The target is an immunoglobulin-like domain-containing protein from Atopococcus tabaci, possibly just one domain of it: MSVPERENEPTVANDNKKKPVIEAGDIQLKAGMKYDLLVGVSATDWKGRDISRNIHILGKENLDMNKEGVYFIEYWVMDDEEVFAKKSIKVIIE

The starting binder is this nanobody: QVQLVESGGGSVQAGGSLRLSCAASGYTDRSAPMAWFRQAPGKGDERVAVIFIIFGYTNYADSVKGRFTISQDNAKNTVYLQMNSLKPEDTALYYCASLNYLRDNPQLYNWGQGTQVTVSS

A model of the two together, with the target as the first chain:
């Protein structure tokens, strides 16, 4: 039994939905400080609603708060319409 | 460029089960959402299920809720579709896609070639 060829290339509907907006900036800390990576970080959906509590952080596992260096983390958020945004920021430990 | 390869399709009697696999090769953003679509002969594409693993989020087409389950194993770069209680109307070419959303840009999918599922009465 052969696998049928696709009749057409898949088509993707043009997605005009506005992305949520993440407000975040680079962070500079001294080694050994405890810091909440969500301080000063917010997210707003296209309707103006605050969705900051839905933010997920990626890259924390590579961040050593006790060691000098430059690290990167990402904030991710998804709105109630399956539209997402991400923002990468620098964390400088000195 | 990511390449997606589906497997696990075949012929089954109504009421039966199949498990589809979608293996990703090459560079992939494993944080991006993954989806299964299907195309029946002469019809448009239908999104059957979506998984956005970093949010613990899944969603399904109404026609398959309770019968199909999407899952993702990032260690194996593989997405699965467990299909239970299959009906003849589930007959279609099933393919997976990775969603690649960029700010202010139209959405583009990376698509696999698909795997045929045929459900007989």
């Amino acid at each position: 039994m052969s696998v049928p060829e696709r009749e057409n290339e898949p088509t993707v509907a043009n997605d005009n939905k506005k992305k949520p907006v993440i407000e975040a900036g680079d962070i500079q800390l001294k080694a050994g400080m405890k810091y909440d990576l969500l301080v000063g970080v917010s997210a707003t959906d296209w309707k103006g609603r605050d969705i900051s509590r839905n933010i997920h952080i990626l890259g924390k596992e590579n961040l050593d708060m006790n060691k000098e260096g430059v690290y990167f983390i990402e904030y991710w958020v998804m709105d109630d319409e399956e539209v997402f945004a991400k923002k990468s920021i620098k964390v400088i430990i000195e | 460029q990511v390449q997606l390869v589906e497997s696990g399709g075949g012929s089954v009697q109504a009421g039966g089960s199949l498990r589809l696999s979608c293996a990703a090769s090459g560079y992939t953003d494993r944080s991006a959402p993954m989806a299964w679509f299907r195309q029946a002969p002469g019809k448009g594409d239908e999104r059957v299920a979506v998984i956005f693993i970093i949010f613990g989020y899944t969603n399904y087409a109404d026609s398959v809720k309770g019968r199909f389950t999407i899952s993702q194993d990032n260690a194996k770069n593989t997405v699965y579709l467990q299909m239970n209680s299959l009906k003849p109307e589930d007959t279609a070419l099933y393919y997976c896609a990775s969603l690649n959303y960029l700010r202010d840009n139209p959405q583009l999918y990376n698509w696999g070639q698909g795997t045929q599922v045929t459900v007989s009465s």

Residues are numbered sequentially along each chain, without an antibody numbering scheme. Every structure and outcome here comes from a model's prediction, and none from an experiment.

The site has two parts. On the target's strands, H56, L58, W76, M78 and F84 form a largely nonpolar surface beside the acidic E82. The binder covers it mostly with CDR2, helped by CDR1 and CDR3, and meets E82 with R47, Y57 and N59. The binder's framework also rests against P4, R6, P10 and T11, in the loop at the target's N-terminus. The starting nanobody is our first working design, and a mutant replaces it only by ranking higher.

## Positions 31 and 57

Does predicted binding go up, down or stay flat after S to D at position 31 and Y to F at position 57? Down.

The binder's S31, in CDR1, lies against target W76, while Y57, in CDR2, packs on M78 and E82 and hydrogen-bonds to the latter. The mutant has no reliable pose. A charge beside the tryptophan or the missing hydroxyl could be responsible.

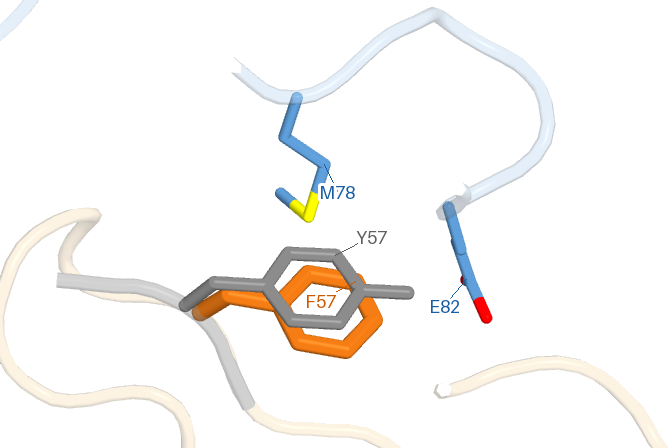
Y to F at position 57 beside target M78 and E82, with the old side chain gray, the new one orange and target residues blue. In every panel, a dashed line is a polar contact in that particular model; some don't hold up in repeat predictions, and the text doesn't count them.

## Positions 31 and 55

Do S to T at position 31 and F to Y at position 55 leave the binder better or worse off? Far worse, the model predicts.

F55, in CDR2, lies across target H56, W76, V77 and M78. Both substitutions look conservative, yet the mutant cannot be placed with confidence, and we cannot tell which matters.

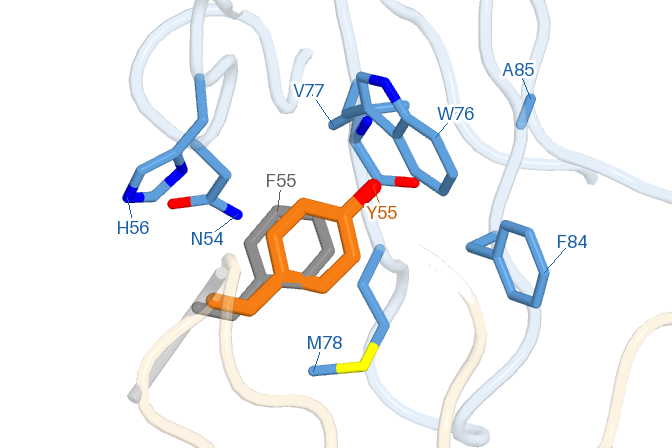
F to Y at position 55, laid onto the earlier pose, near target H56, W76, V77 and M78.

## Positions 57 and 106

Do Y to I at position 57 and P to F at position 106 improve binding, or are they a liability? They are a predicted liability.

I57 still reaches target M78 but loses E82, having no group to hydrogen-bond with. In CDR3, P106 only grazed target N14, and F106 finds no lasting partner. The pose shifts, and the binder's F52 trades W76 for E82. Losing the tyrosine's hydrogen bond is one plausible cause.

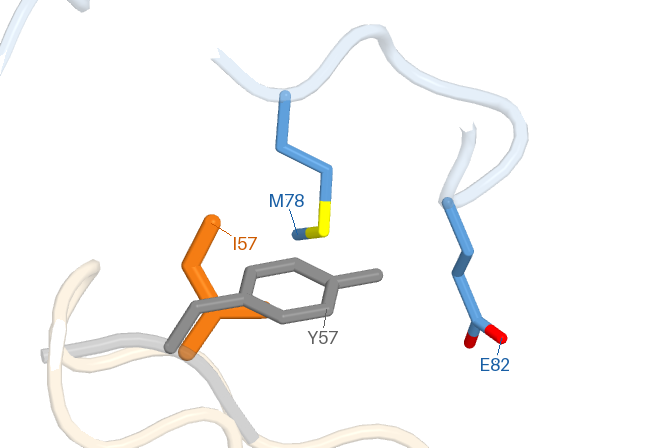
Y to I at position 57, with target M78 and E82.

## Positions 52, 55, 101 and 106

Which way does binding move with F to Y at positions 52 and 55, Y to E at position 101 and P to E at position 106? Sharply down, in the prediction.

The binder's F52, in CDR2, sits on target W76, M78 and F84, and Y101, in CDR3, also leans on F84. The mutant adds hydroxyls and charges around this nonpolar surface, which may be why no convincing pose emerges.

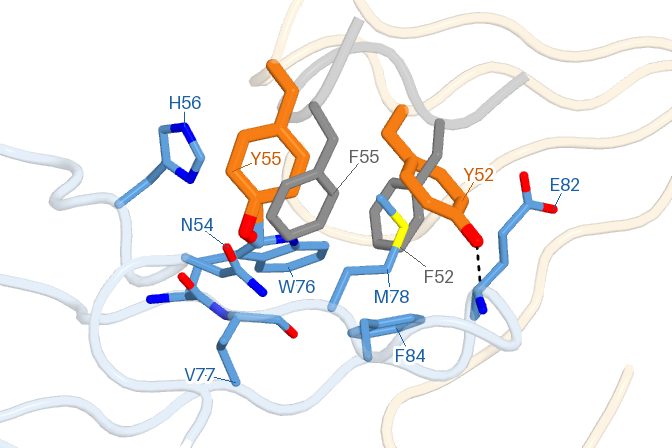
F to Y at positions 52 and 55, with target H56, W76, M78, E82 and F84.

## Position 55

How would you rate F to L at position 55? Most likely harmful to predicted binding.

Leucine is still hydrophobic, but lacks the flat ring that spans target H56, W76, V77 and M78. With no trustworthy pose to inspect, we learn only that hydrophobicity alone does not seem to suffice here.

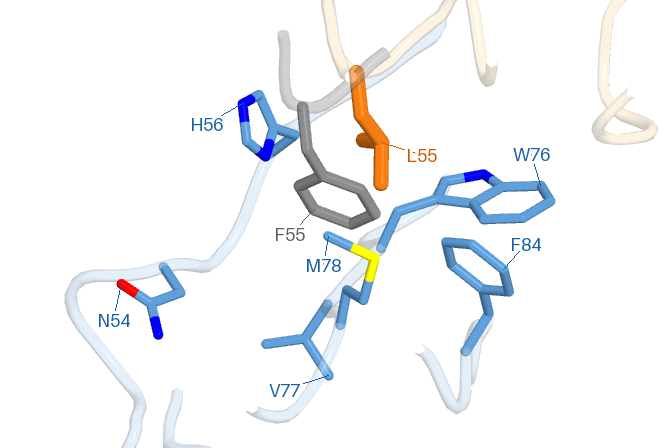
F to L at position 55, near target H56, W76, V77 and M78.

## Position 32

Would A to V at position 32 hurt the binder's grip? No, it is predicted to improve it.

A32, in CDR1, has no stable contact, and V32 only brushes target W76, while the binder's Q116 leaves P4. These contacts hardly explain the gain, though the branched side chain might steady the loop. V32 enters the working design.

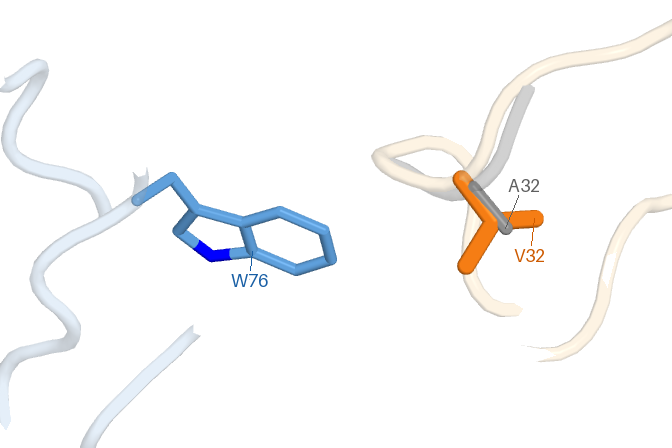
A to V at position 32, beside target W76.

## Positions 31, 102, 106 and 107

Is binding up, down or flat after S to I at position 31, L to I at position 102, P to Q at position 106 and Q to R at position 107? Up, by the prediction.

The larger, nonpolar I31 reaches target L58 as well as W76. The CDR3 positions, previously without firm contacts, now engage the target's loop: I102 and Q106 pack on V12, and Q106 hydrogen-bonds to N14. R107 pairs its backbone with that of A13 and forms a salt bridge with D15, though it also sits near the positive K17.

The pose shifts, and framework contacts with target R6 and E7 are lost. No single substitution can take the credit, and all four carry forward.

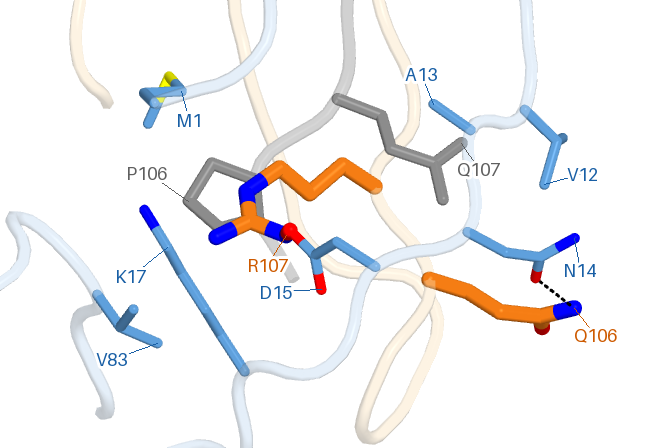
P to Q at position 106 and Q to R at position 107, with the old binder laid onto the new pose, near target V12, A13, N14, D15 and K17.

## Positions 105 and 108

Is the binder better or worse with N to I at position 105 and L to Y at position 108? Better, according to the model.

Both CDR3 positions actually lose contact. N105 made backbone hydrogen bonds with target D15 and K17, whereas I105 just skims D15. Y108 gives up the leucine's faint touch on P10, T11 and V12. The gain may come from the shifted pose, in which the binder's D45 and Y95 pack on P10, and Y101 leaves V83 and hydrogen-bonds to the backbone of F84. Both substitutions join the working design.

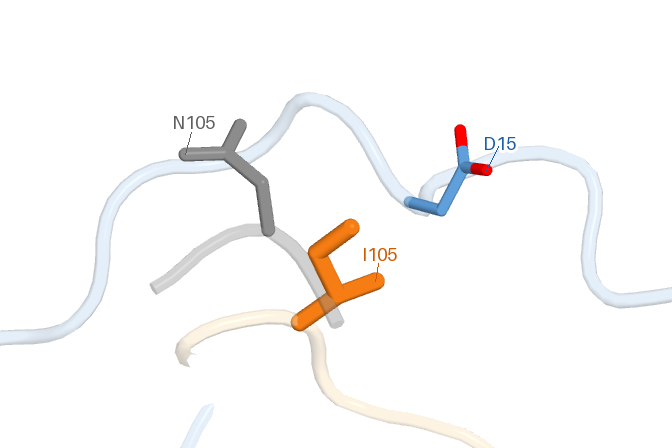
N to I at position 105, with the old binder laid onto the new pose, beside target D15.

## Positions 33 and 54

Are P to F at position 33 and I to R at position 54 an improvement or a liability? A severe liability, in the prediction.

The binder's P33, in CDR1, rests on target F84, and I54, in CDR2, lies against H56, L58 and W76. The mutant yields no dependable pose. A bulky ring may crowd the first spot, and a charge may suit the second poorly.

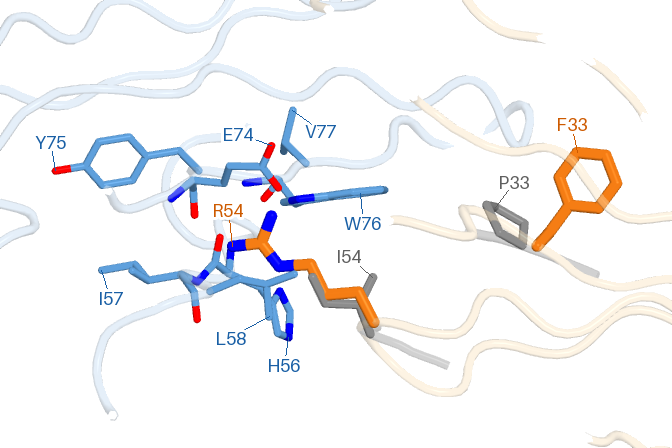
P to F at position 33 and I to R at position 54, laid onto the earlier pose, near target H56, L58 and W76.

## Positions 52 and 101

How does binding respond to F to L at position 52 and Y to W at position 101: up, down or flat? The model says down.

F52 now packs on target M78, E82 and F84, but L52 keeps only M78. W101 preserves the tyrosine's contacts with K19 and F84, hydrogen bond included, and adds V83. That makes the lost ring at 52 the likelier cause, though the pair is not separated.

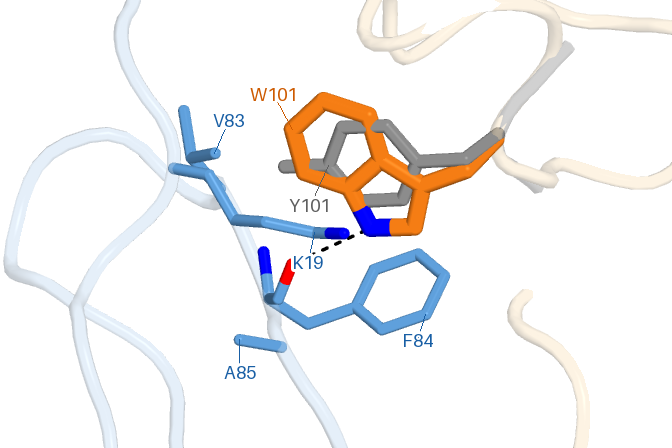
Y to W at position 101, with target K19, V83 and F84.

## Positions 33, 55, 59 and 99

What is your rating of P to V at position 33, F to L at position 55, N to G at position 59 and L to Y at position 99? Very harmful to predicted binding.

The binder's P33 and L99, the latter in CDR3, both touch target F84, and N59, in CDR2, hydrogen-bonds to E82. Glycine has no side chain for that bond, and L55 has already fared poorly alone. No credible pose remains to help apportion the blame.

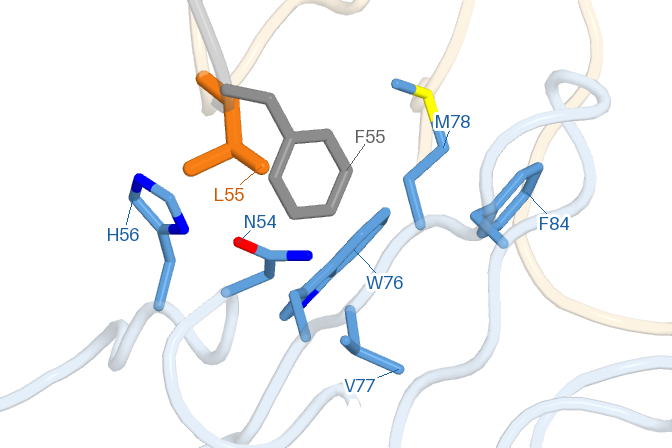
F to L at position 55, laid onto the earlier pose, near target H56, W76, V77 and M78.

## Position 52

Would F to E at position 52 weaken the binder's hold? Yes, the prediction is much weaker binding.

E52 retains target F84 but loses M78 and E82, and the binder's I31 comes off W76. A new salt bridge from binder D104 to target K19 does not compensate. A carboxylate presumably fits badly on a nonpolar patch with another acid next door.

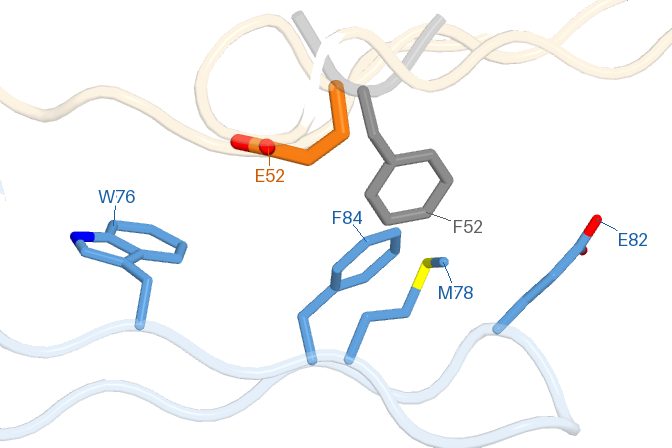
F to E at position 52, with target W76, M78, E82 and F84.

## Positions 52, 57, 59 and 108

Does binding rise, fall or hold after F to L at position 52, Y to R at position 57, N to R at position 59 and Y to W at position 108? It is predicted to fall steeply.

Arginines near target E82 might seem attractive, but they replace the binder's existing hydrogen bonds to it, and R47 already supplies a positive charge. The ring at 52 also goes, while Y108 has no regular contact to lose. The model finds no secure pose, so the cause stays open.

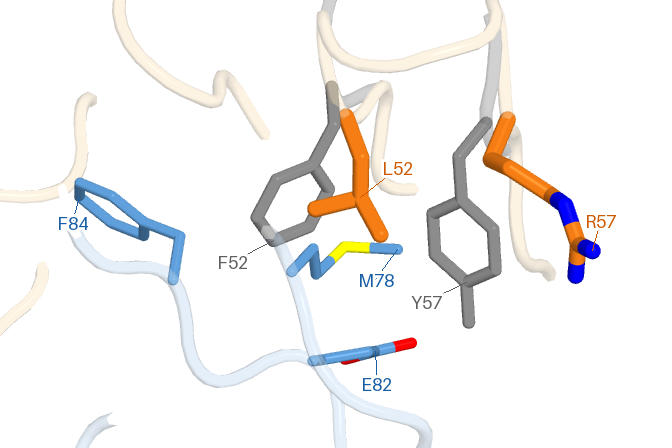
F to L at position 52 and Y to R at position 57, laid onto the earlier pose, with target M78, E82 and F84.

## Position 57

With Y to N at position 57, does the binder hold the target more firmly than the working design does, or less? Much less firmly, as modelled.

Asparagine can donate a hydrogen bond, but N57 no longer reaches target E82 and scarcely meets M78. The binder's F52 also slips off F84. Tyrosine seems to suit this spot because its ring covers the methionine while holding a hydroxyl out to the acid.

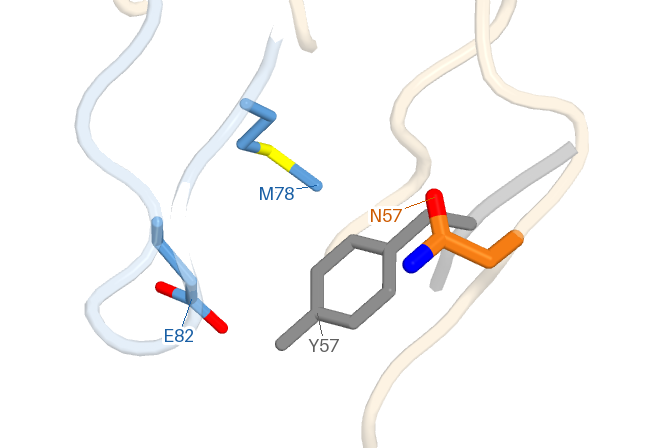
Y to N at position 57, with target M78 and E82.

## Positions 55 and 109

Do F to N at position 55 and Y to R at position 109 help, or are they a liability? They improve predicted binding.

N55 keeps only target W76 from the phenylalanine's broad footprint, and position 109, in CDR3, has no persistent contact before or after. The binder's framework F37 gains V12, while I31 loses W76 and F52 loses F84. The contacts do not account for the result, and neither substitution is tested alone. Both pass into the working design, so a ring at 55 is evidently not essential.

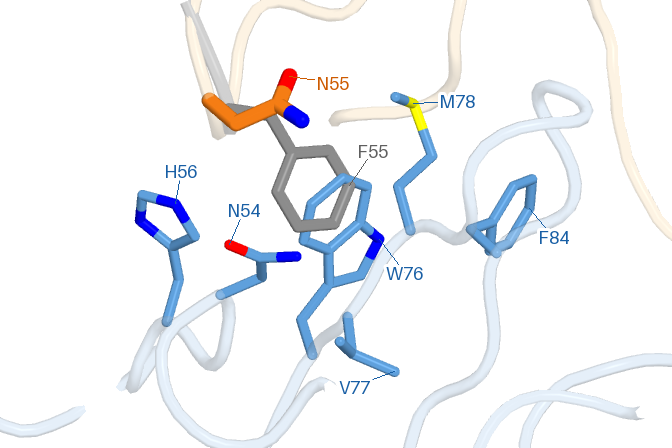
F to N at position 55, near target H56, W76, V77 and M78.

## Positions 33 and 106

Where does binding go with P to G at position 33 and Q to G at position 106? Far down, the model predicts.

The binder's P33 sits on target F84. By now, Q106 packs on V83 and F84 and hydrogen-bonds to the backbone of E82 and F84. Glycines remove both side chains and probably loosen both loops, which could explain the lack of a settled pose.

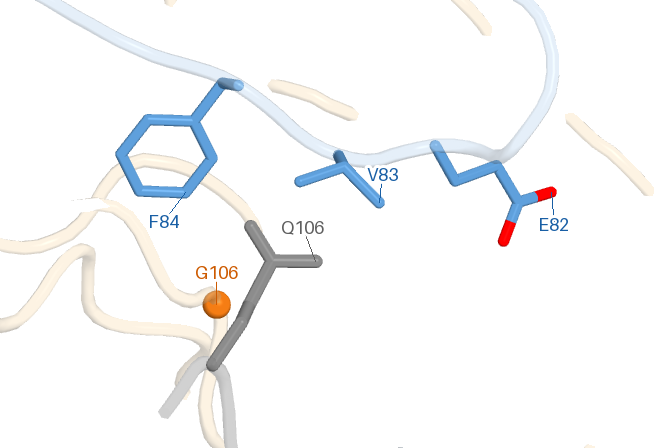
Q to G at position 106, laid onto the earlier pose, with target E82, V83 and F84.

## Positions 52, 57, 104 and 105

How do you rate F to V at position 52, Y to W at position 57, D to N at position 104 and I to Y at position 105? Strongly harmful, going by the prediction.

In CDR3, D104 lightly touches target K19, and I105 packs on D15. In CDR2, valine is probably too short to span W76, M78 and E82 as F52 now does, and tryptophan lacks the hydroxyl of Y57. Without a well-defined pose, these remain guesses.

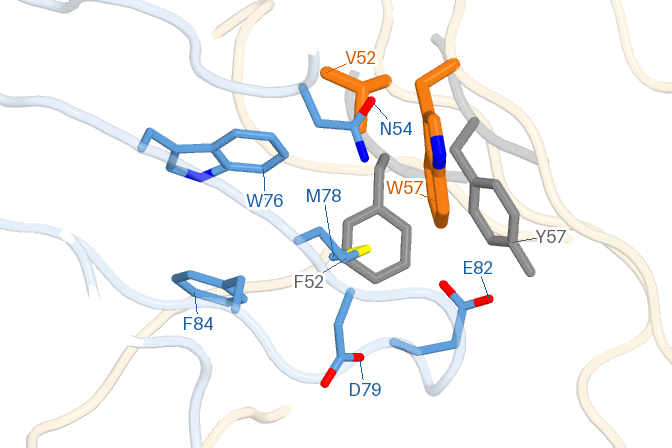
F to V at position 52 and Y to W at position 57, with target W76, M78, E82 and F84.

## What the target asks for

The best design overall is the mutant that introduces N55 and R109, and it also carries I31, V32, I102, I105, Q106, R107 and Y108. It ranks far above the start, with a confidently predicted interface.

Its sequence is: QVQLVESGGGSVQAGGSLRLSCAASGYTDRIVPMAWFRQAPGKGDERVAVIFIINGYTNYADSVKGRFTISQDNAKNTVYLQMNSLKPEDTALYYCASLNYIRDIQRYRNWGQGTQVTVSS

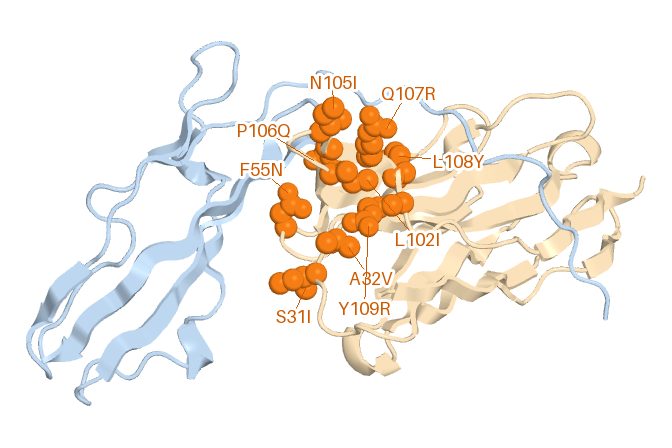
The whole final complex, with the target pale blue, the binder pale orange and side chains that differ from the start as orange spheres.

The predictions favor nonpolar cover for the target's strands: binder F52 on W76 and M78, I54 on H56, L58 and W76, and the compact P33 on F84. They favor meeting target E82 with a salt bridge from R47 and hydrogen bonds from Y57 and N59. Single substitutions give the clearest support to F52 and Y57, and to valine at position 32.

In CDR3, the favored design has Y101 and Q106, side chains that can both pack and hydrogen-bond to the target's backbone around F84. Its framework lies along the N-terminal loop, with F37 on V12 and Y95 and W111 on P10.

The predictions argue against an acid at binder position 52, asparagine at 57 and leucine at 55, although 55 accepts asparagine in the company of R109. More tentatively, since the evidence comes from combined substitutions, they argue against other replacements at 52 and 57, replacing P33, putting a charge at 54, or trimming N59 or Q106 to glycine.